Scientist: The target is 5-carboxymethyl-2-hydroxymuconate isomerase from Geobacteraceae: MNVNIISKSNVKGEVLDLLAKELPAILSGVLEIAGGKLAVLKPEQVSIAFSEASPRDVGQDIRILVLARINEHRVRAKNVHAGEILEKVVALISGSGVEYSVNVRLYFTEIGMAQHLPGAE

The starting minibinder has 79 residues: MAHLYRKQRALKRELKRQVRASPEKMEAADELFAALRRKLDAGERITPMEIEEWFSGEELDGMRNRLLAWAEEVNRAQQ

Predicted starting complex, target first:
């Protein structure tokens, strides 16, 4: 699962640090289908890339774009899932003292993936 | 129909081979294939959700895709 977070320059670094820390668990928890016994969706399967918005960018202060594997349940529940993710993100960052606008978009598609993880046990 | 039963048995053996190190996944494979066998015996359709719900994470994609393809063959054979 790939996540792109685009943030305006006024977004505090501590807010982005909270998202890096907690968003993997939020996403895996919301998108986990009951079952998944053969292949469970885990926080470790979430990768996050951060980019700073250009001065020309249009949109919310924090834009969260989620690319996840398509399945029928996720398609049927896409707006419910987006709402749950948004609610948890807003609650997570509410302690920053600034009210940031947040947008969540879910893109469900087929994913081809390979990786090389050197050295780890 | 006999080839669909042969494919099902081959898919079960391969899945169990890939997850043999996990007793929990070995049991899950037995549960999945028992449910699929009941549908095949009853001449019922197998929806993509009935397979996809077992694979929320990103591992075992090859097995997931083979099971989905097999299910589509089953559904076509029942039209």
């Amino acid at each position: 699962m790939n996540v792109n977070i685009i943030s305006k320059s006024n977004v505090k670094g501590e807010v982005l640090d909270l998202l890096a820390k907690e968003l993997p668990a939020i996403l895996s928890g919301v998108l986990e289908i009951a079952g998944g016994k053969l292949a469970v969706l885990k926080p470790e399967q979430v990768s996050i890339a951060f980019s700073e918005a250009s001065p020309r960018d249009v949109g919310q202060d924090i834009r969260i774009l989620v690319l996840a594997r398509i399945n029928e349940h996720r398609v049927r529940a896409k707006n419910v899932h987006a709402g749950e993710i948004l609610e948890k993100v807003v609650a997570l960052i509410s302690g920053s003292g600034v009210e940031y606008s947040v947008n969540v978009r879910l893109y469900f598609t087929e994913i081809g993936m390979a990786q090389h993880l050197p050295g780890a046990e | 129909m006999a080839h669909l039963y042969r494919k099902q048995r081959a898919l079960k053996r391969e899945l169990k081979r890939q997850v043999r190190a996990s007793p929990e996944k070995m049991e899950a494979a037995d549960e999945l294939f028992a449910a699929l066998r009941r549908k095949l015996d009853a001449g019922e359709r197998i929806t993509p959700m009935e397979i996809e719900e077992w694979f929320s994470g990103e591992e075992l994609d090859g097995m997931r895709n083979r099971l989905l393809a097999w299910a589509e063959e089953v559904n076509r054979a029942q039209q």

Where do they meet?

Colleague: Mainly along the target's loop from E32 to K42, and around its R69 to R74. Binder L15, K25, A28, W54, F55 and L60 surround target L38, while the backbones of binder W54, S56 and G57 hydrogen-bond to that of target A39. Binder E31 and D61 form salt bridges with target K37 and R69, respectively. All structures and outcomes here are computed, not measured.

Scientist: Is binding lost with the binder replacements L15A, E52D, S56K and E58D?

Colleague: Yes, predicted binding declines sharply. In the parent, the best design so far, L15 in helix 1 touches target L38, while E52, S56 and E58 hydrogen-bond to the target backbone at E72, I33 and M1. Shorter side chains may fall short and lysine may crowd the loop, but no reliable pose emerges to check this.

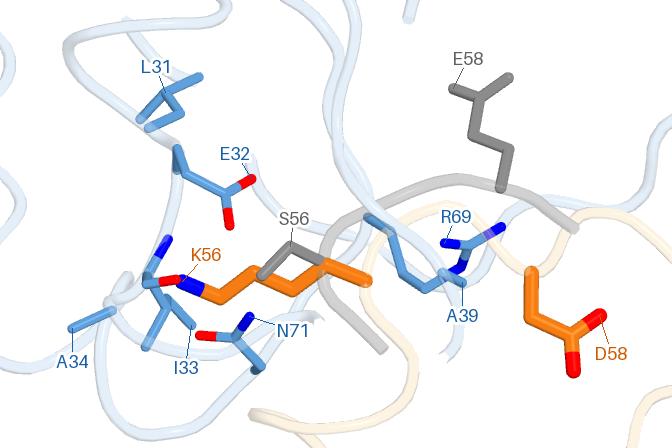
S56K and E58D are laid onto the parent's pose near target E32, I33 and A39, with old side chains gray, new ones orange and target residues blue. Only one of the repeated predictions is pictured each time, with dashes for its possible hydrogen bonds; only those that persist from model to model count as bonds in the text.

Scientist: Would you expect E52D, E53D, F55V and S56G to help this binder engage the target?

Colleague: No, they are predicted to hinder engagement, and the pose is uncertain. They span helix 3 and the following loop, where F55 rests against target L38 and A39. Valine offers less nonpolar surface and glycine lacks serine's hydroxyl, so either might contribute.

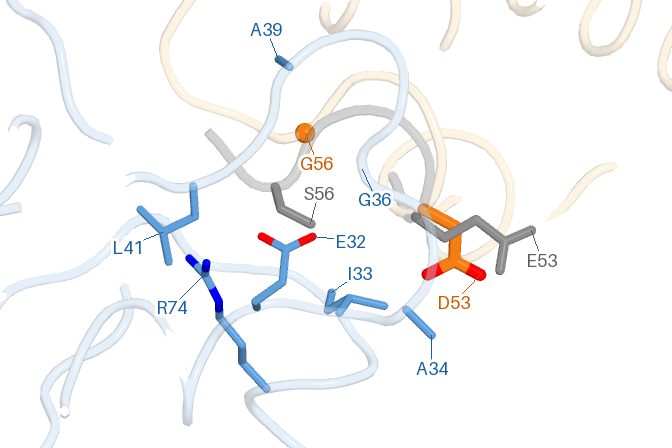
S56G and E53D are laid onto the parent's pose near target I33, G36 and A39.

Scientist: Do E53A and S56V disrupt the binder's association with the target?

Colleague: No, predicted association is strongly promoted, and this becomes the parent. Position 53 gives up a backbone hydrogen bond to target G36. V56 loses serine's bonds to target I33 and R74, but keeps the backbone bond to A39 and nestles against E32, I33 and L41. Binder M49 also gains contact with target N71. Valine plausibly suits those hydrophobic neighbors, I33 and L41, though neither replacement is tested alone.

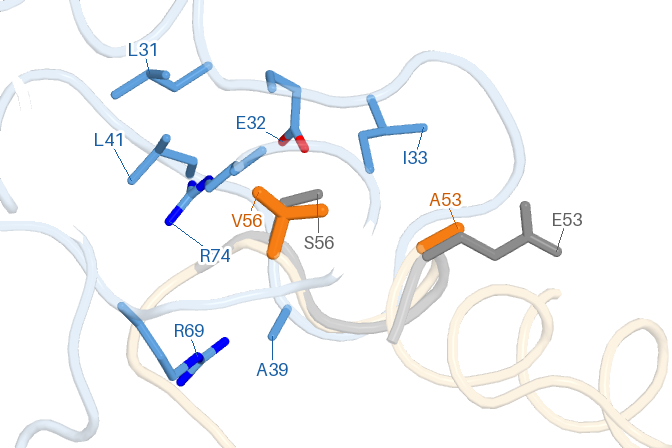
S56V and E53A are shown with target E32, I33 and L41.

Scientist: If we introduced K25F, A29L, E52Y and E59D, should we expect the binder to improve?

Colleague: No, expect a steep decline, with no dependable pose. K25 in helix 2 hydrogen-bonds to the backbone of target L38, which phenylalanine's side chain cannot do. The other three positions only graze the target, though extra bulk at 29 or 52 might fit poorly.

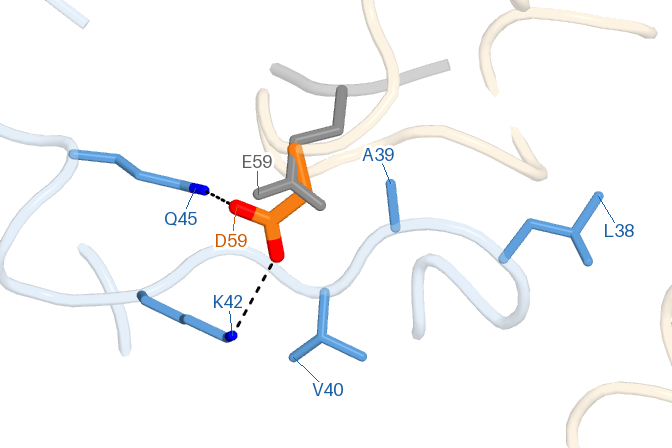
E59D is shown with target A39, K42 and Q45.

Scientist: Is binding lost with A29E and F55S?

Colleague: Yes, modelled binding falls a long way. The new contacts are uncertain, but serine removes the ring covering target L38 and A39, and glutamate brings a charge near L38. Both probably make that leucine's surroundings too polar.

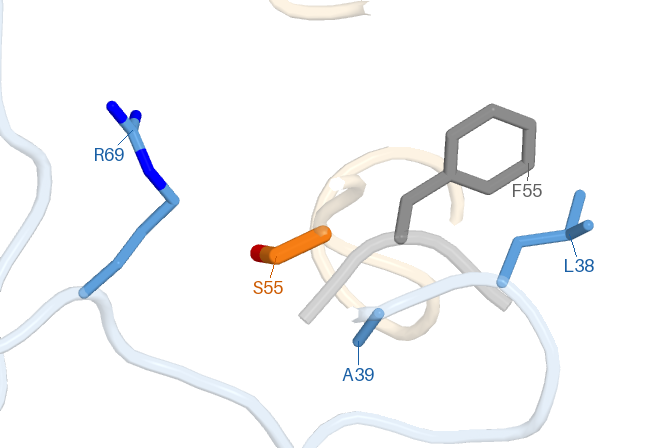
F55S is shown with target L38, A39 and R69.

Scientist: Would you expect W54Y, V56D, E58D and R64F to help engagement?

Colleague: No, they are expected to hinder it severely. With no trustworthy pose, I can only infer why. Aspartate puts a charge where V56 meets target I33 and L41, while shortening E58 may break its bond to target M1. Contacts of W54 with target L38, and of R64 with target R69, could also change.

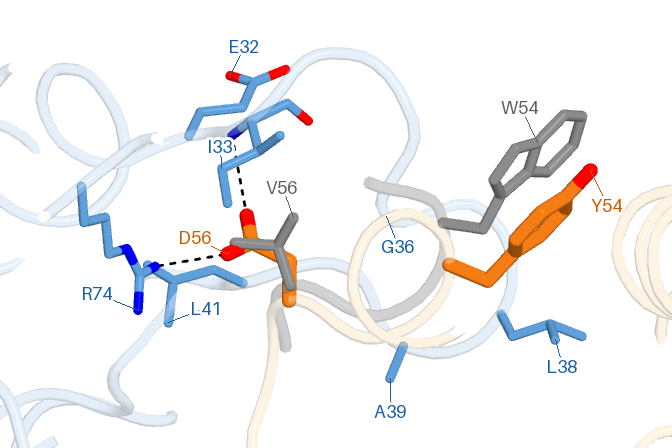
V56D and W54Y are shown with target I33, L38 and L41.

Scientist: Do F55Y and E59M disrupt association?

Colleague: Yes, predicted association is badly disrupted, leaving the pose unresolved. Tyrosine adds a hydroxyl to a ring lying against nonpolar target L38 and A39, and methionine removes a negative charge near target K42. Either could be costly.

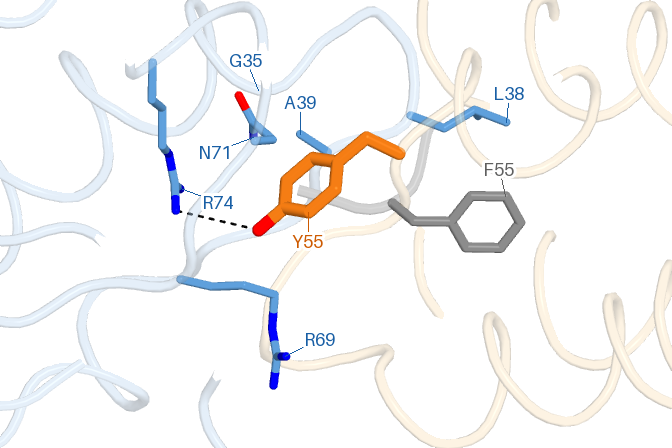
F55Y is shown with target L38, A39 and R69.

Scientist: With A53R, W54Y, V56S and R64A, should we expect improvement?

Colleague: No, expect a large decline. R53 regains the backbone bond to target G36, Y54 keeps tryptophan's backbone bonds, and S56 bonds to target E32, I33 and R74. However, position 56 no longer packs against target I33 and L41, binder L32 and M49 lose target L38 and N71 respectively, and A64 hardly reaches target R69. The added hydrogen bonds apparently fail to repay the lost packing.

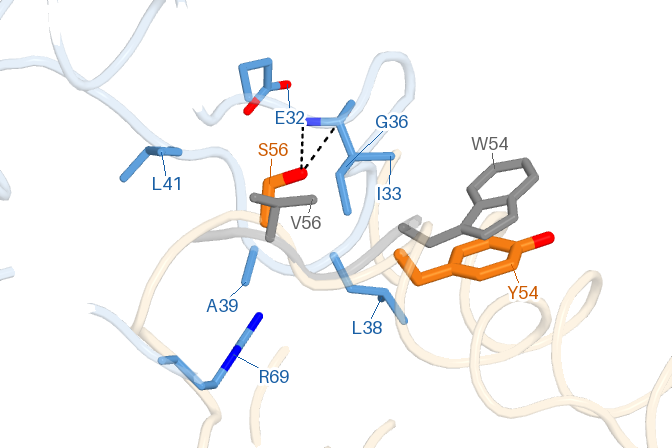
V56S and W54Y are shown with target E32, I33, L38 and L41.

Scientist: Is binding lost with G57I and L60V?

Colleague: Yes, computed binding drops steeply, with no clear pose. G57 bonds to target A39 through its backbone, and branched isoleucine may not tolerate that loop shape. Valine may also be too short to reach target L38 as L60 does.

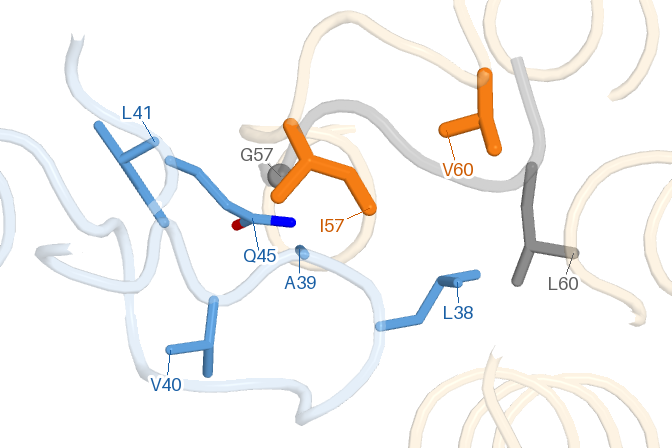
G57I and L60V are shown with target L38, A39 and V40.

Scientist: Would you expect F55L and R64K to help?

Colleague: No, they should greatly hinder engagement, according to the prediction. Both are conservative, yet the binder has no convincing placement. Perhaps target L38 and A39 need F55's broad ring, or target R69 stacks better against helix 4's arginine than against lysine.

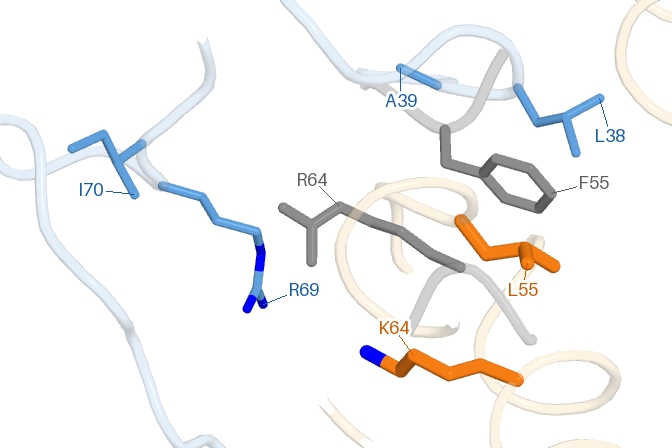
F55L and R64K are shown with target L38, A39 and R69.

Scientist: Do M49Q and F55Q disrupt association?

Colleague: Yes, modelled association suffers heavily. In the parent, M49 in helix 3 lies against target N71, E72 and H73, and F55 covers target L38 and A39. Polar amides probably replace that packing poorly, though their own contacts are unresolved.

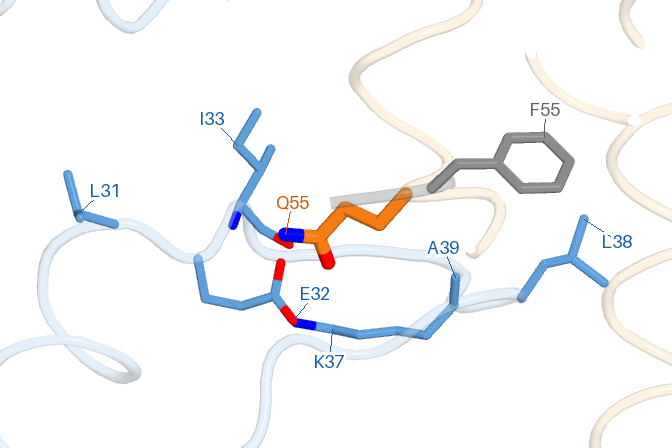
F55Q is laid onto the parent's pose near target K37, L38 and A39.

Scientist: If we introduced A10S, V56S, R64L and R66Q, should the binder improve?

Colleague: No, expect a major decline. Positions 10 and 66 make no lasting target contact, and L64 still touches target R69. S56 gains hydrogen bonds but loses target L41, while M49 loses target N71 and H73, and E58 stops packing against target Q45. This again suggests valine matters, although both trials restoring serine also replace R64.

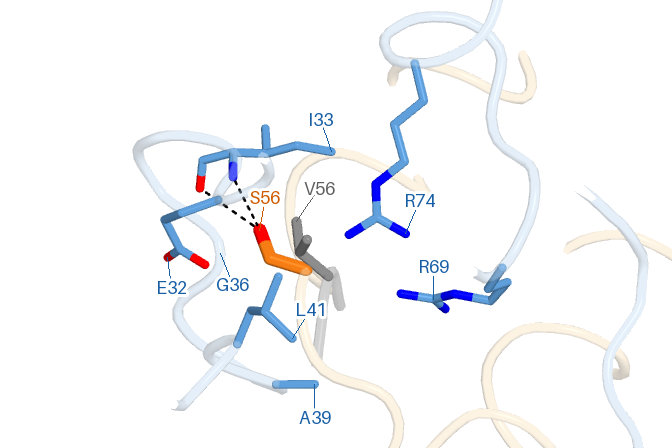
V56S is shown with target E32, I33, L41 and R74.

Scientist: Is binding lost with A29M, M49L, E52D and A53S?

Colleague: Yes, predicted binding declines markedly. L49 only brushes target E72, where methionine spans N71 to H73, and binder E58 loses its packing on target Q45. D52 picks up target N71, while M29 and S53 stay marginal. Losing methionine's flexible reach is one plausible cause.

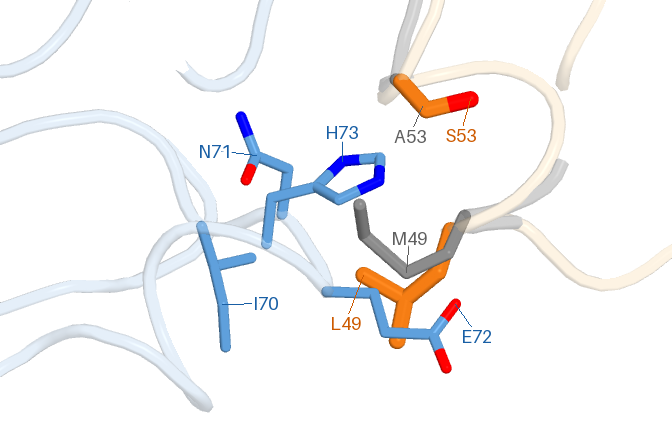
M49L and A53S are shown near target N71, E72 and H73, with the parent laid onto the new pose.

Scientist: Would you expect E27A, E50D, M63I and E72R in the binder to help engagement?

Colleague: Yes, they are predicted to help, and this becomes the parent. These positions in helices 2, 3 and 4 have no persistent target contact before or after, so contacts don't explain the gain. The fold or the less negative overall charge might matter.

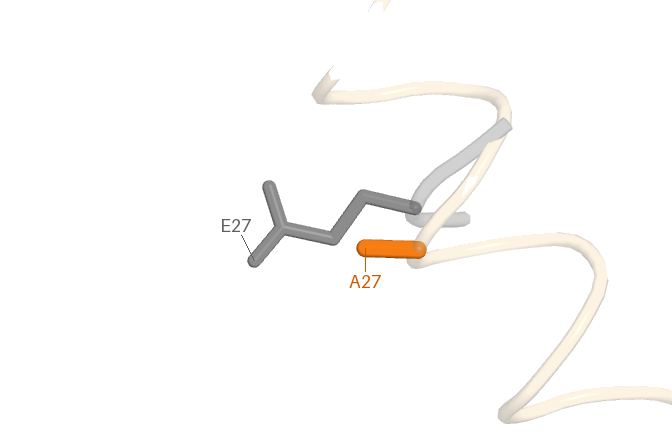
E27A is shown, with no target residue close enough to draw.

Scientist: Do R37S and N65L disrupt association?

Colleague: No, predicted association is promoted, and both are carried forward. Neither position, in helices 2 and 4, steadily touches the target before or after. Binder E52 gains a salt bridge to target R69, however, suggesting an indirect effect.

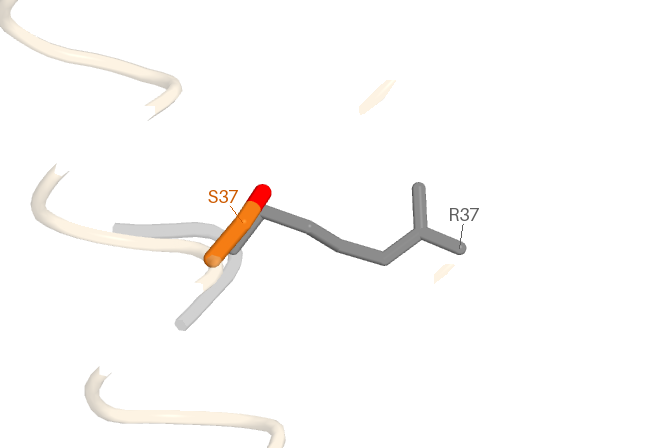
R37S is shown, with no target residue near enough to appear.

Scientist: If we introduced K25Y, E31Q, M49L and G57A, should we expect improvement?

Colleague: No, expect a sharp decline and no reliable pose. Neutral glutamine cannot keep E31's salt bridge to target K37. The others may disturb K25's bond to target L38, M49's packing along target N71 to H73, and G57's backbone bonds to target A39 and R69.

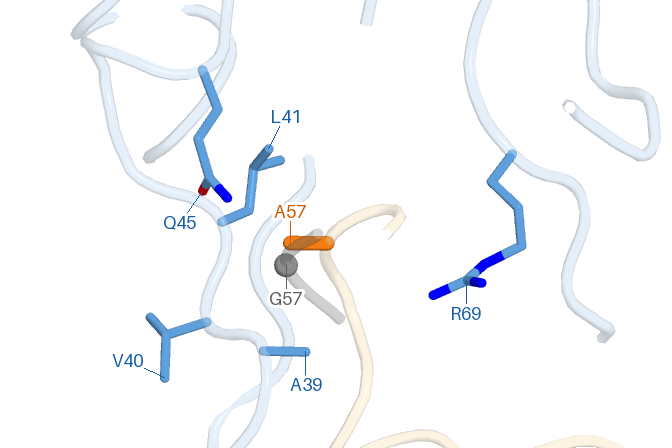
G57A is shown with target A39, V40 and R69.

Scientist: Which design is best overall?

Colleague: The one carrying E27A, R37S, E50D, E53A, S56V, M63I, N65L and E72R, predicted to be far better than the start: MAHLYRKQRALKRELKRQVRASPEKMAAADELFAALSRKLDAGERITPMDIEAWFVGEELDGIRLRLLAWAREVNRAQQ

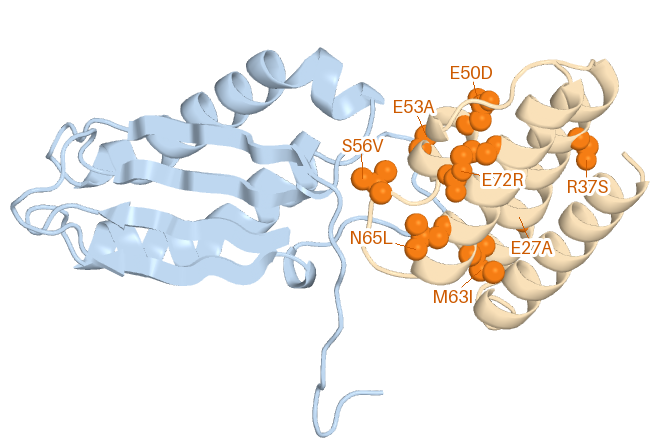
The whole final complex shows the target pale blue, the binder pale orange and side chains that differ from the start as orange spheres.

Scientist: So what does this target want from a binder?

Colleague: The predictions favor a nonpolar enclosure for target L38, built from binder L15, A28, L32, W54, F55 and L60, with backbone bonds from W54, V56 and G57 to target A39. They favor a compact hydrophobic valine at 56 against target I33 and L41, alanine at 53, and methionine at 49. Around this core, binder K25 and E58 hydrogen-bond to the target backbone, and binder acids meet positive charges: E31 with target K37, E59 with target K42, and E52 and D61 with target R69.

They argue against polar residues at 56, any side chain at 57, and replacing F55, M49 or R64. Every trial combines replacements, so those individual preferences remain inferences.